# Substitutions in a minibinder against a Clostridiaceae universal stress protein

The target is a universal stress protein family protein from Clostridiaceae.

Target sequence: MIEKENTMICVTQQKTCERLIKVGTKIQEKQGGGLYVVHVAPVGWNILGNSKEGEALDYLFDISKRVGADMTVLRSTEVVKTILDFCQKHNIKTIVLGESKEKTSDNNIIMKLSKKVCEDVDIKIIPTD

Starting minibinder sequence: MKFNEETAFDVPVWKSGKQRIFVRVDYDAEDKEVTLALLYRENDGVITRLSIAPFKDQSLYPAILREFKRLGRKVARELQ

A model of the two together, with the target as the first chain:
């Protein structure tokens, strides 16, 4: 195997980050390749849904470093497009997403990404209970 | 069946222990489009997308659902 398949974990809320990162790490360990932890915050919204944004950034950096992931935080008015652009730039072959029962925007992002990514990109959806 | 922005439901296809294969049906009001996704829930709860079909002609729903159920059952036989 000359080329490695990169795994991207899209986090939206601090309270679900650990579960998503744990699943994404297991996938990356099986496939090899790089691991990316990505949060795309809509303009005007708090990072990871936490009003103490410095605390949220410290948390995300710490957990990403523990698993050897590259961390990226982006602010955008076009969340789906931003994720797709990141996926193409970094040769992402597996996207890990959380399903939120309390936030319709997260579920909308999952379906829009599922329709728009290349057929060879795997999508893993992690339900919240 | 009438599809609108409140349309979001699952049609079961197969189960074994904690494993599930099911079809998720969704309607995107912005694109005016029905989407069927054939999904596989593994023992650890992770869901893998097996196939996806967006379509605008809603009369196609019964045929696409039937095809996804057939594909899901084929995948299920390979898991056993």
């Amino acid at each position: 195997m000359i080329e490695k398949e990169n795994t991207m974990i899209c986090v939206t809320q601090q309270k679900t980050c650990e579960r998503l990162i744990k699943v994404g790490t297991k996938i990356q360990e099986k496939q090899g390749g790089g691991l990316y932890v990505v949060h795309v915050a809509p303009v005007g919204w708090n990072i990871l849904g936490n009003s103490k944004e410095g605390e949220a950034l410290d948390y995300l950096f710490d957990i990403s470093k523990r698993v050897g992931a590259d961390m990226t935080v982006l602010r955008s008015t076009e969340v789906v497009k931003t994720i797709l652009d990141f996926c193409q730039k970094h040769n992402i072959k597996t996207i890990v997403l959380g399903e939120s029962k309390e936030k319709t925007s997260d579920n909308n992002i999952i379906m829009k990404l599922s329709k728009k990514v290349c057929e060879d990109v795997d999508i893993k959806i992690i339900p919240t209970d | 069946m009438k599809f609108n922005e409140e349309t979001a439901f699952d049609v079961p296809v197969w189960k074994s222990g904690k494993q599930r294969i099911f079809v998720r049906v969704d309607y995107d009001a912005e694109d005016k489009e029905v989407t069927l996704a054939l999904l596989y829930r593994e023992n650890d709860g992770v869901i893998t997308r097996l196939s996806i079909a967006p379509f605008k002609d809603q009369s196609l729903y019964p045929a696409i659902l039937r095809e996804f159920k057939r594909l899901g059952r084929k995948v299920a036989r390979e898991l056993q």

All structures and effects on binding described here are computed predictions, not laboratory measurements.

## Across the binder's sheet

What does D26N do on the binder's second strand, where Asp26 rests against the target's Met111?

Prediction: Affinity is expected to stay about the same, so the starting design remains the running best. Asn26 lies against Met111 too, which suggests that this contact does not need a negative charge.

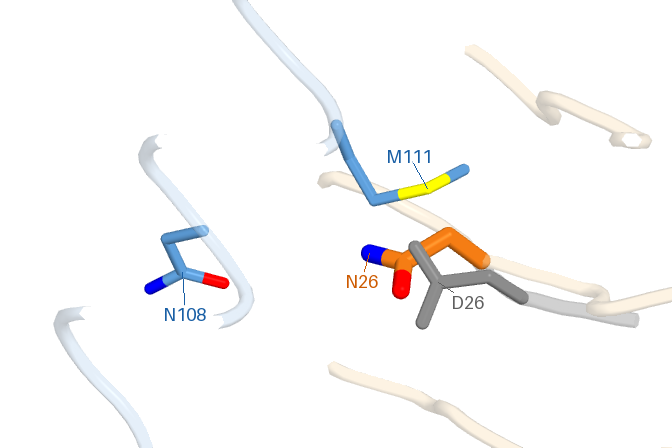
D26N beside the target's Asn108 and Met111, with the old side chain in gray, the new one in orange and target residues in blue. The close-ups each come from a single predicted structure, whose polar contacts are dashed; a bond that most other predictions lack is treated as absent in the text.

On the binder's fourth strand, Thr48 forms a hydrogen bond with the target's Lys124. How does T48D fare?

Prediction: The predicted effect is strongly negative. The variant cannot be placed reliably on the target, so its contacts are unknown. Although an acid might seem a good partner for lysine, aspartate suits strands much less than threonine does and may unsettle this one.

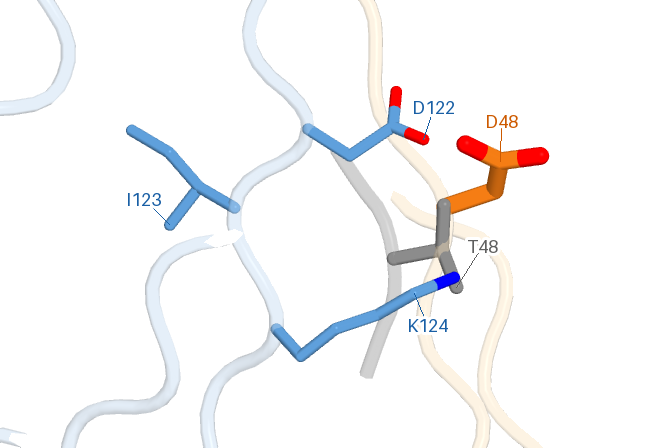
T48D, laid onto the earlier design's pose, with the target's Asp122, Ile123 and Lys124.

What follows from R24Y, given that the binder's Arg24, on the second strand, makes a salt bridge with the target's Glu99?

Prediction: This substitution is expected to reduce affinity. No dependable arrangement of the complex emerges. Tyrosine has no positive charge to offer Glu99, making loss of the salt bridge a plausible cause.

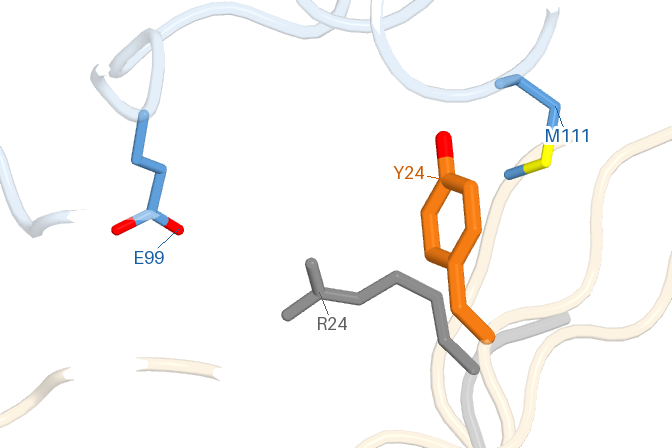
R24Y with the target's Glu99 and Met111.

The binder's Thr35, on the third strand, sits against Met111 and Lys115 of a target helix. What is the effect of T35E?

Prediction: The predicted effect is neutral, and the substitution is not kept. Glu35 still touches Met111 but no longer Lys115, so the added acid apparently finds no salt bridge there.

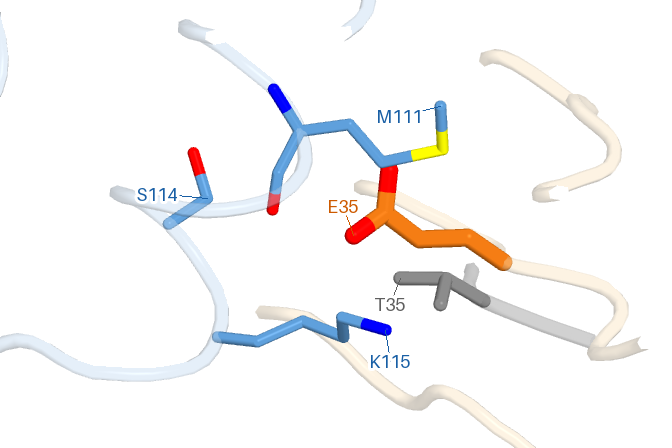
T35E with the target's Met111, Ser114 and Lys115.

What about D26N+T35V, which changes two binder residues that touch the target's Met111, with Thr35 also reaching its Lys115?

Prediction: The pair is expected to enhance affinity greatly and becomes the running best. Asn26 and Val35 keep those contacts, and the binder's Asp28 now meets Met111 as well. Since D26N alone makes little difference, valine is the likely contributor, though it may depend on Asn26. It replaces threonine's hydroxyl with a methyl group, which probably suits methionine and the hydrocarbon stem of lysine.

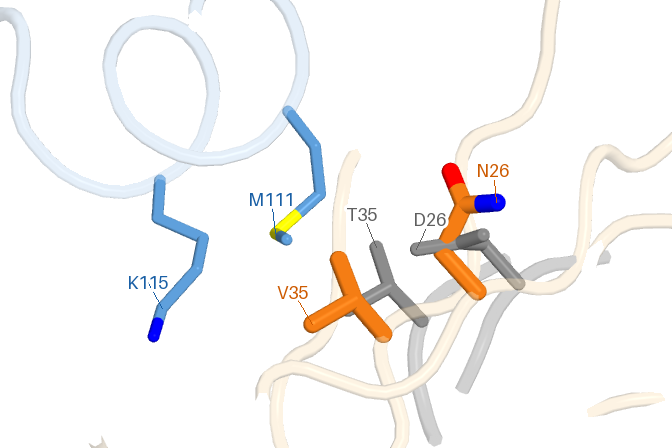
D26N+T35V with the target's Met111 and Lys115.

## The acidic hairpin facing the target's lysines

In the running best, the binder's Arg24 pairs with the target's Glu99, and its loop residue Asp31 with the target's Lys115. How does R24Q+D31E compare?

Prediction: It is expected to reduce affinity sharply. Gln24 and Glu31 only graze those partners, and the binder's Asn26 loses contact with the target's Met111. Glutamine lacks the charge and glutamate may be too long for the loop's geometry, but their shares of the loss cannot be separated.

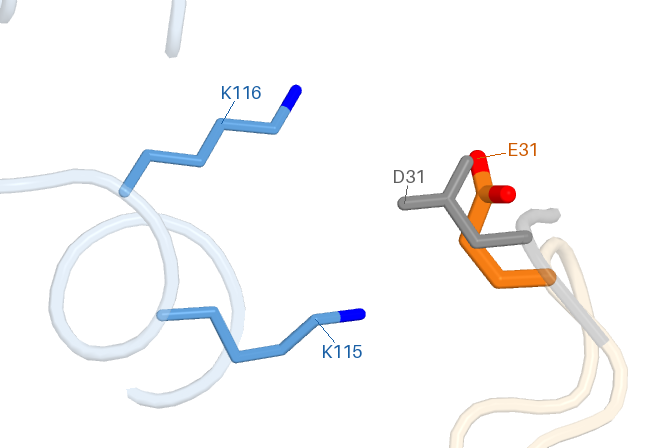
D31E with the target's Lys115 and Lys116.

The binder's Glu33, on the third strand, also forms a salt bridge with the target's Lys115. What happens with E33W?

Prediction: The predicted effect is negative and large. The binder's position becomes too uncertain for contacts to be read. A bulky, neutral ring presumably makes a poor substitute for an acid beside this lysine.

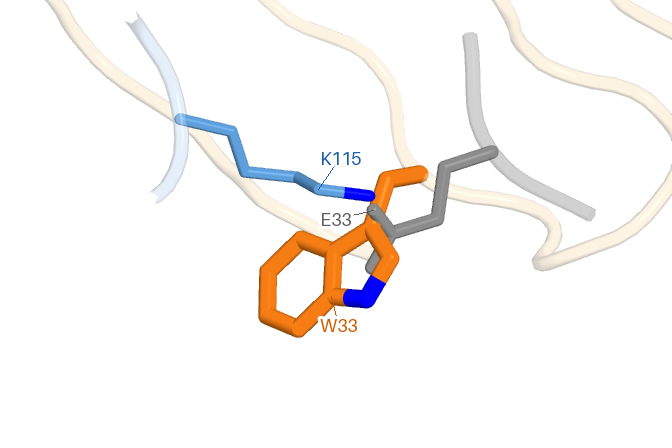
E33W with the target's Lys115.

How does E33K+L39H behave, changing that same partner of Lys115 along with the binder's Leu39, a third-strand residue that brushes the target's Ile125?

Prediction: This variant is expected to reduce affinity substantially. Lys33 finds no lasting contact with the target, while His39 stays at the fringe of Ile125. Reversing the charge next to Lys115 is a likely cause, consistent with E33W, although His39 may contribute.

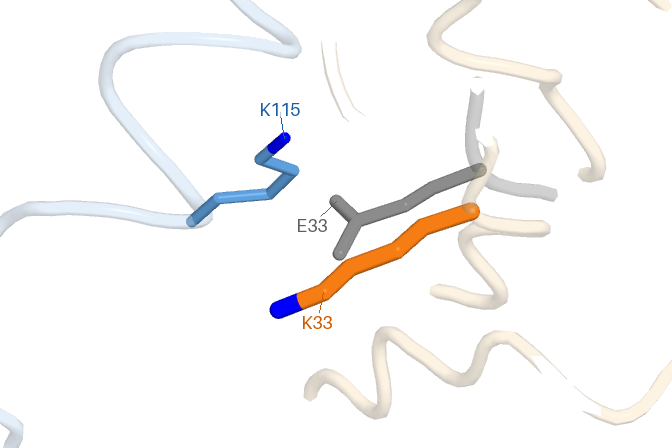
E33K with the target's Lys115.

What does E30Y do in the binder's loop, where Glu30 makes a salt bridge with the target's Lys112?

Prediction: The predicted effect is negative. Tyr30 hardly reaches Lys112, so the ring seems to offer little in return for the lost charge pair.

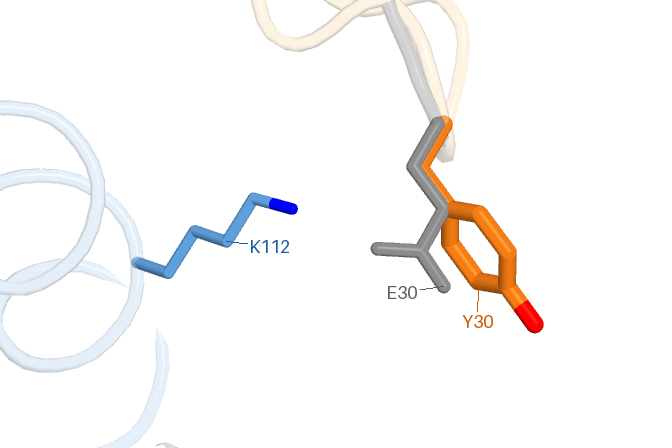
E30Y with the target's Lys112.

The binder's Asp28, on the second strand, touches the target's Met111 and forms salt bridges with its Lys112 and Lys115. What comes of D28W?

Prediction: It is expected to reduce affinity by a wide margin. Trp28 lies against the same residues, and the binder's Ala37 gains contact with Met111. However, the salt bridges from binder positions 28, 30 and 31 disappear, and Val35 parts from Lys115. The large ring probably disrupts a charge network that extra packing cannot replace.

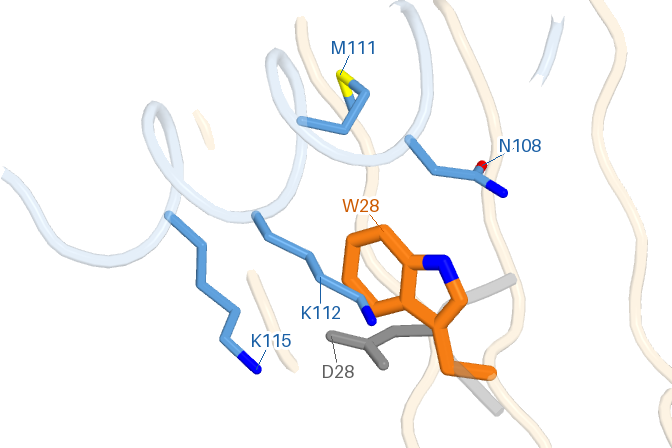
D28W with the target's Asn108, Met111, Lys112 and Lys115.

## Along the binder's fourth strand

The binder's Ser51 has no consistent contact with the target. What is the result of S51K?

Prediction: The predicted effect is positive, and Lys51 joins Asn26 and Val35 in the running best. The lysine makes no steady contact either, so the contacts do not explain the gain. Longer-range attraction to the target's Glu119 is one possibility.

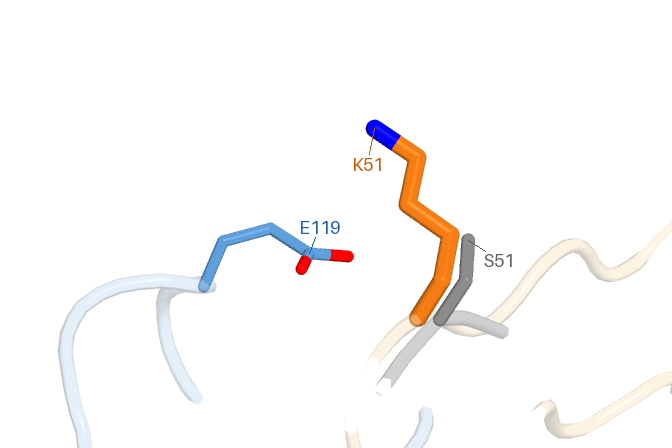
S51K with the target's Glu119.

The binder's Ile47 shares a backbone hydrogen bond with the target's Ile125 and nestles against both Ile125 and Pro127. How does I47V compare?

Prediction: The substitution is expected to reduce affinity. Val47 preserves the backbone bond and the packing with Ile125, but falls short of Pro127. Isoleucine's extra carbon appears to supply useful reach.

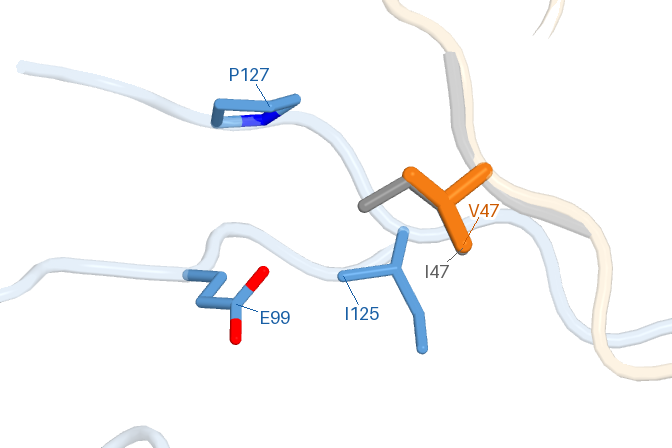
I47V with the target's Glu99, Ile125 and Pro127.

The binder's Arg49 donates hydrogen bonds to the target's backbone at Ser114 and Val121, and meets its Ile123 through packing and backbone pairing. What does R49K change?

Prediction: Expected affinity is essentially unchanged, and Arg49 stays. Lys49 loses the bond to Val121 but retains the other interactions, suggesting that this bond is dispensable.

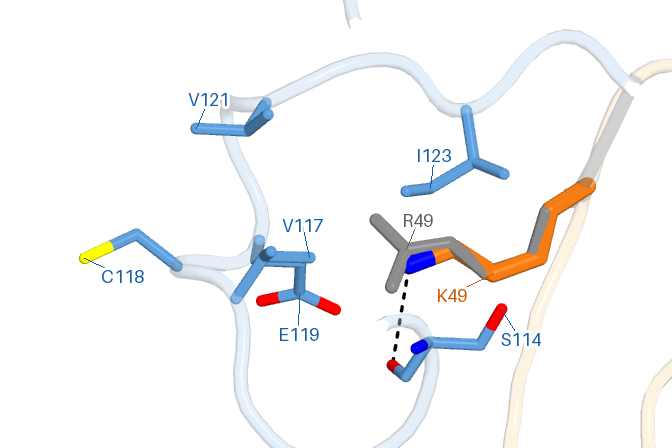
R49K with the target's Ser114, Val117, Cys118, Glu119, Val121 and Ile123.

What happens with V46R, where the binder's Val46 is tucked against the target's Val23, Lys124 and Ile126?

Prediction: The predicted effect is strongly negative. Arg46 keeps only Ile126, and the neighbouring binder residue Ile47 loses the target's Pro127. A long, positive side chain probably fits poorly on a largely hydrophobic patch bordered by lysine.

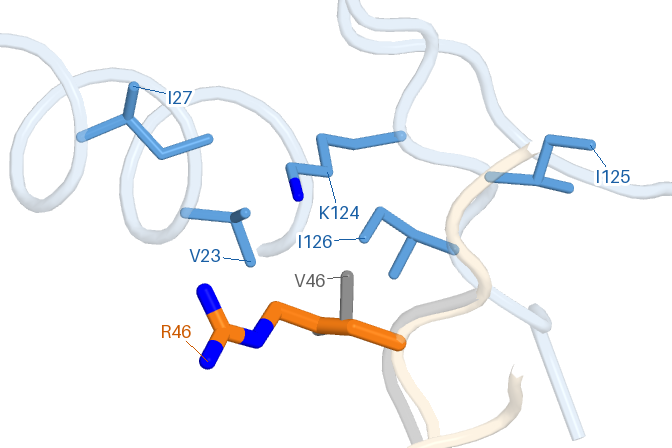
V46R with the target's Val23, Ile27, Lys124, Ile125 and Ile126.

The binder's Ile52 leans on Ser114 and Lys115 of the target helix. How does I52E fare?

Prediction: It is expected to reduce affinity greatly. Glu52 keeps both contacts and even adds hydrogen bonds to Ser114 and the backbone of Lys115, so the contacts alone do not account for the result. Partly burying a charge near the end of a helix, where backbone carbonyls are exposed, may cost more than those bonds return.

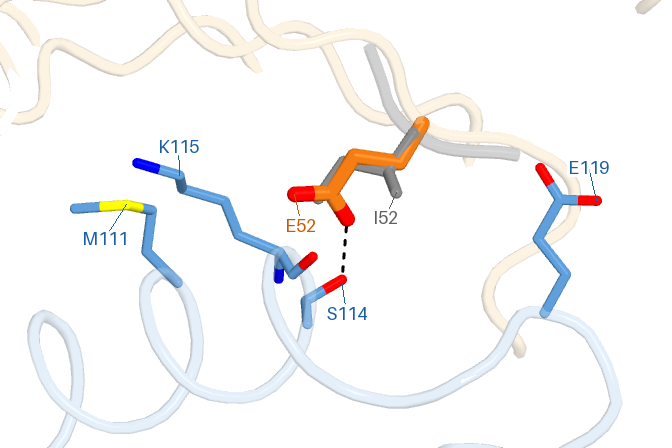
I52E with the target's Met111, Ser114, Lys115 and Glu119.

What is the effect of T48W, which replaces the binder threonine hydrogen-bonded to the target's Lys124?

Prediction: A large negative effect is predicted. Trp48 rests against Lys124 without the hydrogen bond. Taken with T48D, this suggests that the position needs threonine's combination of small size, a hydroxyl and a preference for strands.

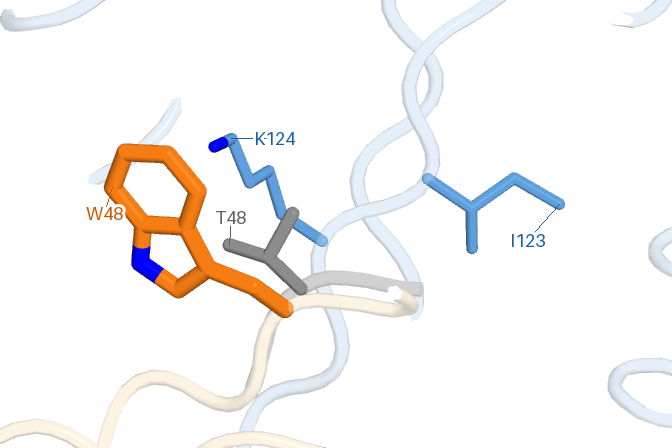
T48W with the target's Ile123 and Lys124.

And how does I52T fare at the binder isoleucine that touches the target's Ser114 and Lys115?

Prediction: This variant is expected to enhance affinity and becomes the running best. Thr52 holds both contacts and adds a hydrogen bond to the backbone of Ser114. Salt bridges also appear from the binder's Glu42 and Lys51 to the target's Lys124 and Glu119, respectively. A small, neutral side chain with a hydroxyl may satisfy the helix end without the cost of glutamate's charge.

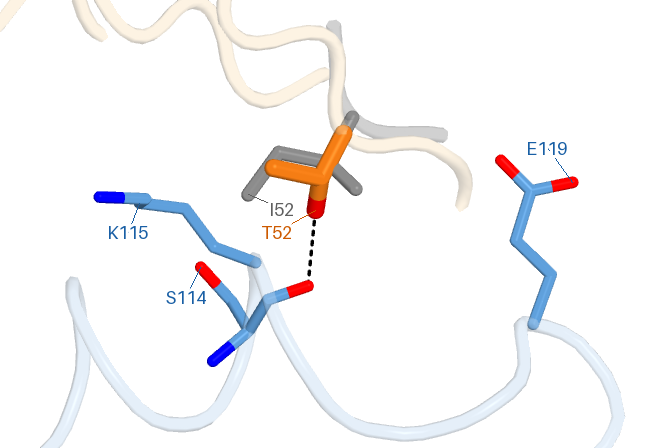
I52T with the target's Ser114, Lys115 and Glu119.

## Around the end of the target helix

What does D31Q do in the binder's loop, where Asp31 forms a salt bridge with the target's Lys115?

Prediction: The predicted effect is negative. Gln31 makes only glancing contact with Lys115. Glutamate does likewise in R24Q+D31E, so both the charge and the short length of aspartate probably matter.

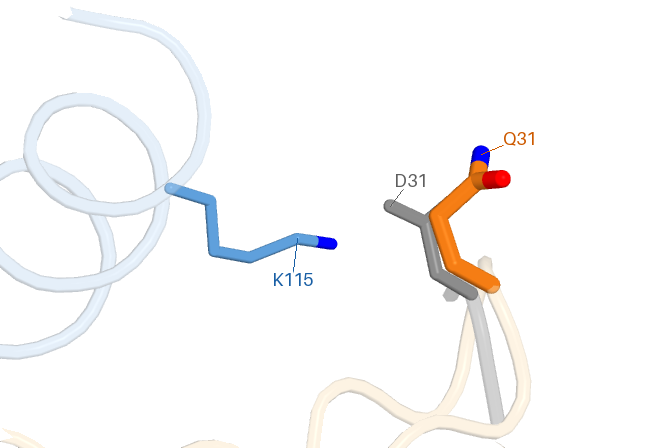
D31Q with the target's Lys115.

The binder's Arg49 now bonds to the target's backbone at Ser114, Cys118 and Val121, while still pairing and packing with Ile123. What follows from R49M?

Prediction: The predicted effect is about neutral, leaving the running best as it is. Met49 lies against Ser114 and Ile123 and keeps the backbone pairing, while the binder's Thr48 gains packing with the target's Lys124. Arginine's side-chain bonds vanish, as do the binder's Glu42 and Lys51 salt bridges and its Thr52 hydrogen bond. Added packing may offset these polar losses.

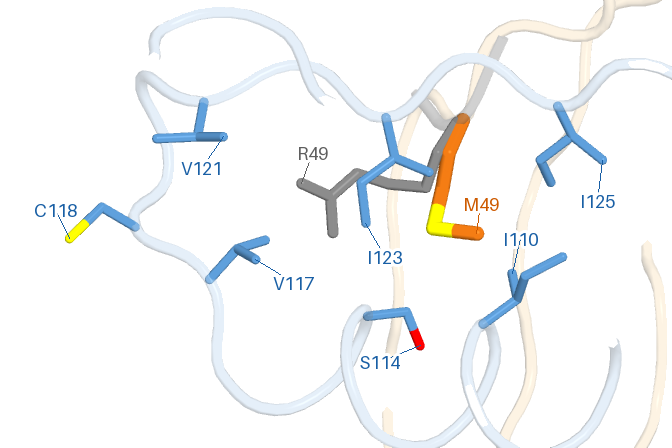
R49M with the target's Ile110, Ser114, Val117, Cys118, Val121, Ile123 and Ile125.

## The interface as a whole

The best design overall carries D26N+T35V+S51K+I52T. Its interface is modelled with confidence, and together the substitutions are expected to enhance affinity greatly over the start.

Final sequence: MKFNEETAFDVPVWKSGKQRIFVRVNYDAEDKEVVLALLYRENDGVITRLKTAPFKDQSLYPAILREFKRLGRKVARELQ

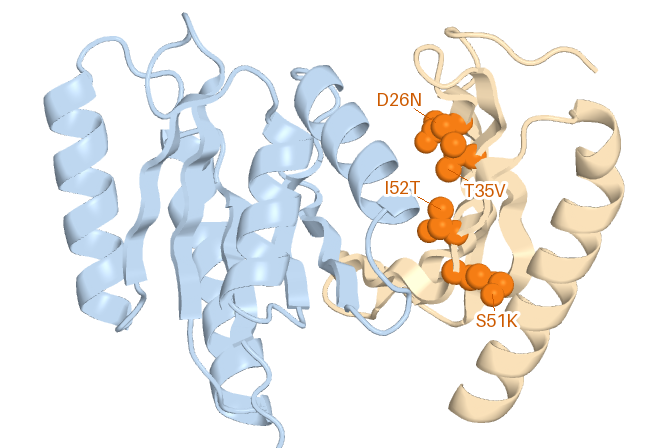
The whole final complex, with the target in pale blue, the binder in pale orange and side chains that differ from the start as orange spheres.

What does this target want from a binder?

The predictions favor a binder strand that pairs with the target's backbone at Ile123 and Ile125. Along it, they prefer compact, hydrophobic Val46, an Ile47 long enough to reach the target's Pro127, and Thr48 bonded to the target's Lys124. Binder position 49 accepts arginine, lysine or methionine, all long and flexible. Lysine is preferred to serine at 51, and small, neutral threonine does best of the residues tried at 52.

Against the target helix, they favor binder Val35 beside the target's Met111, in company with Asn26. The binder's Asp28, Glu30, Asp31 and Glu33 supply negative charge around the target's Lys112 and Lys115, while its Arg24 supplies positive charge for the target's Glu99.

The predictions argue against removing or reversing those charges, placing bulky aromatics at binder positions 24, 28, 30, 33 or 48, and introducing arginine at 46 or an acid at 48 or 52.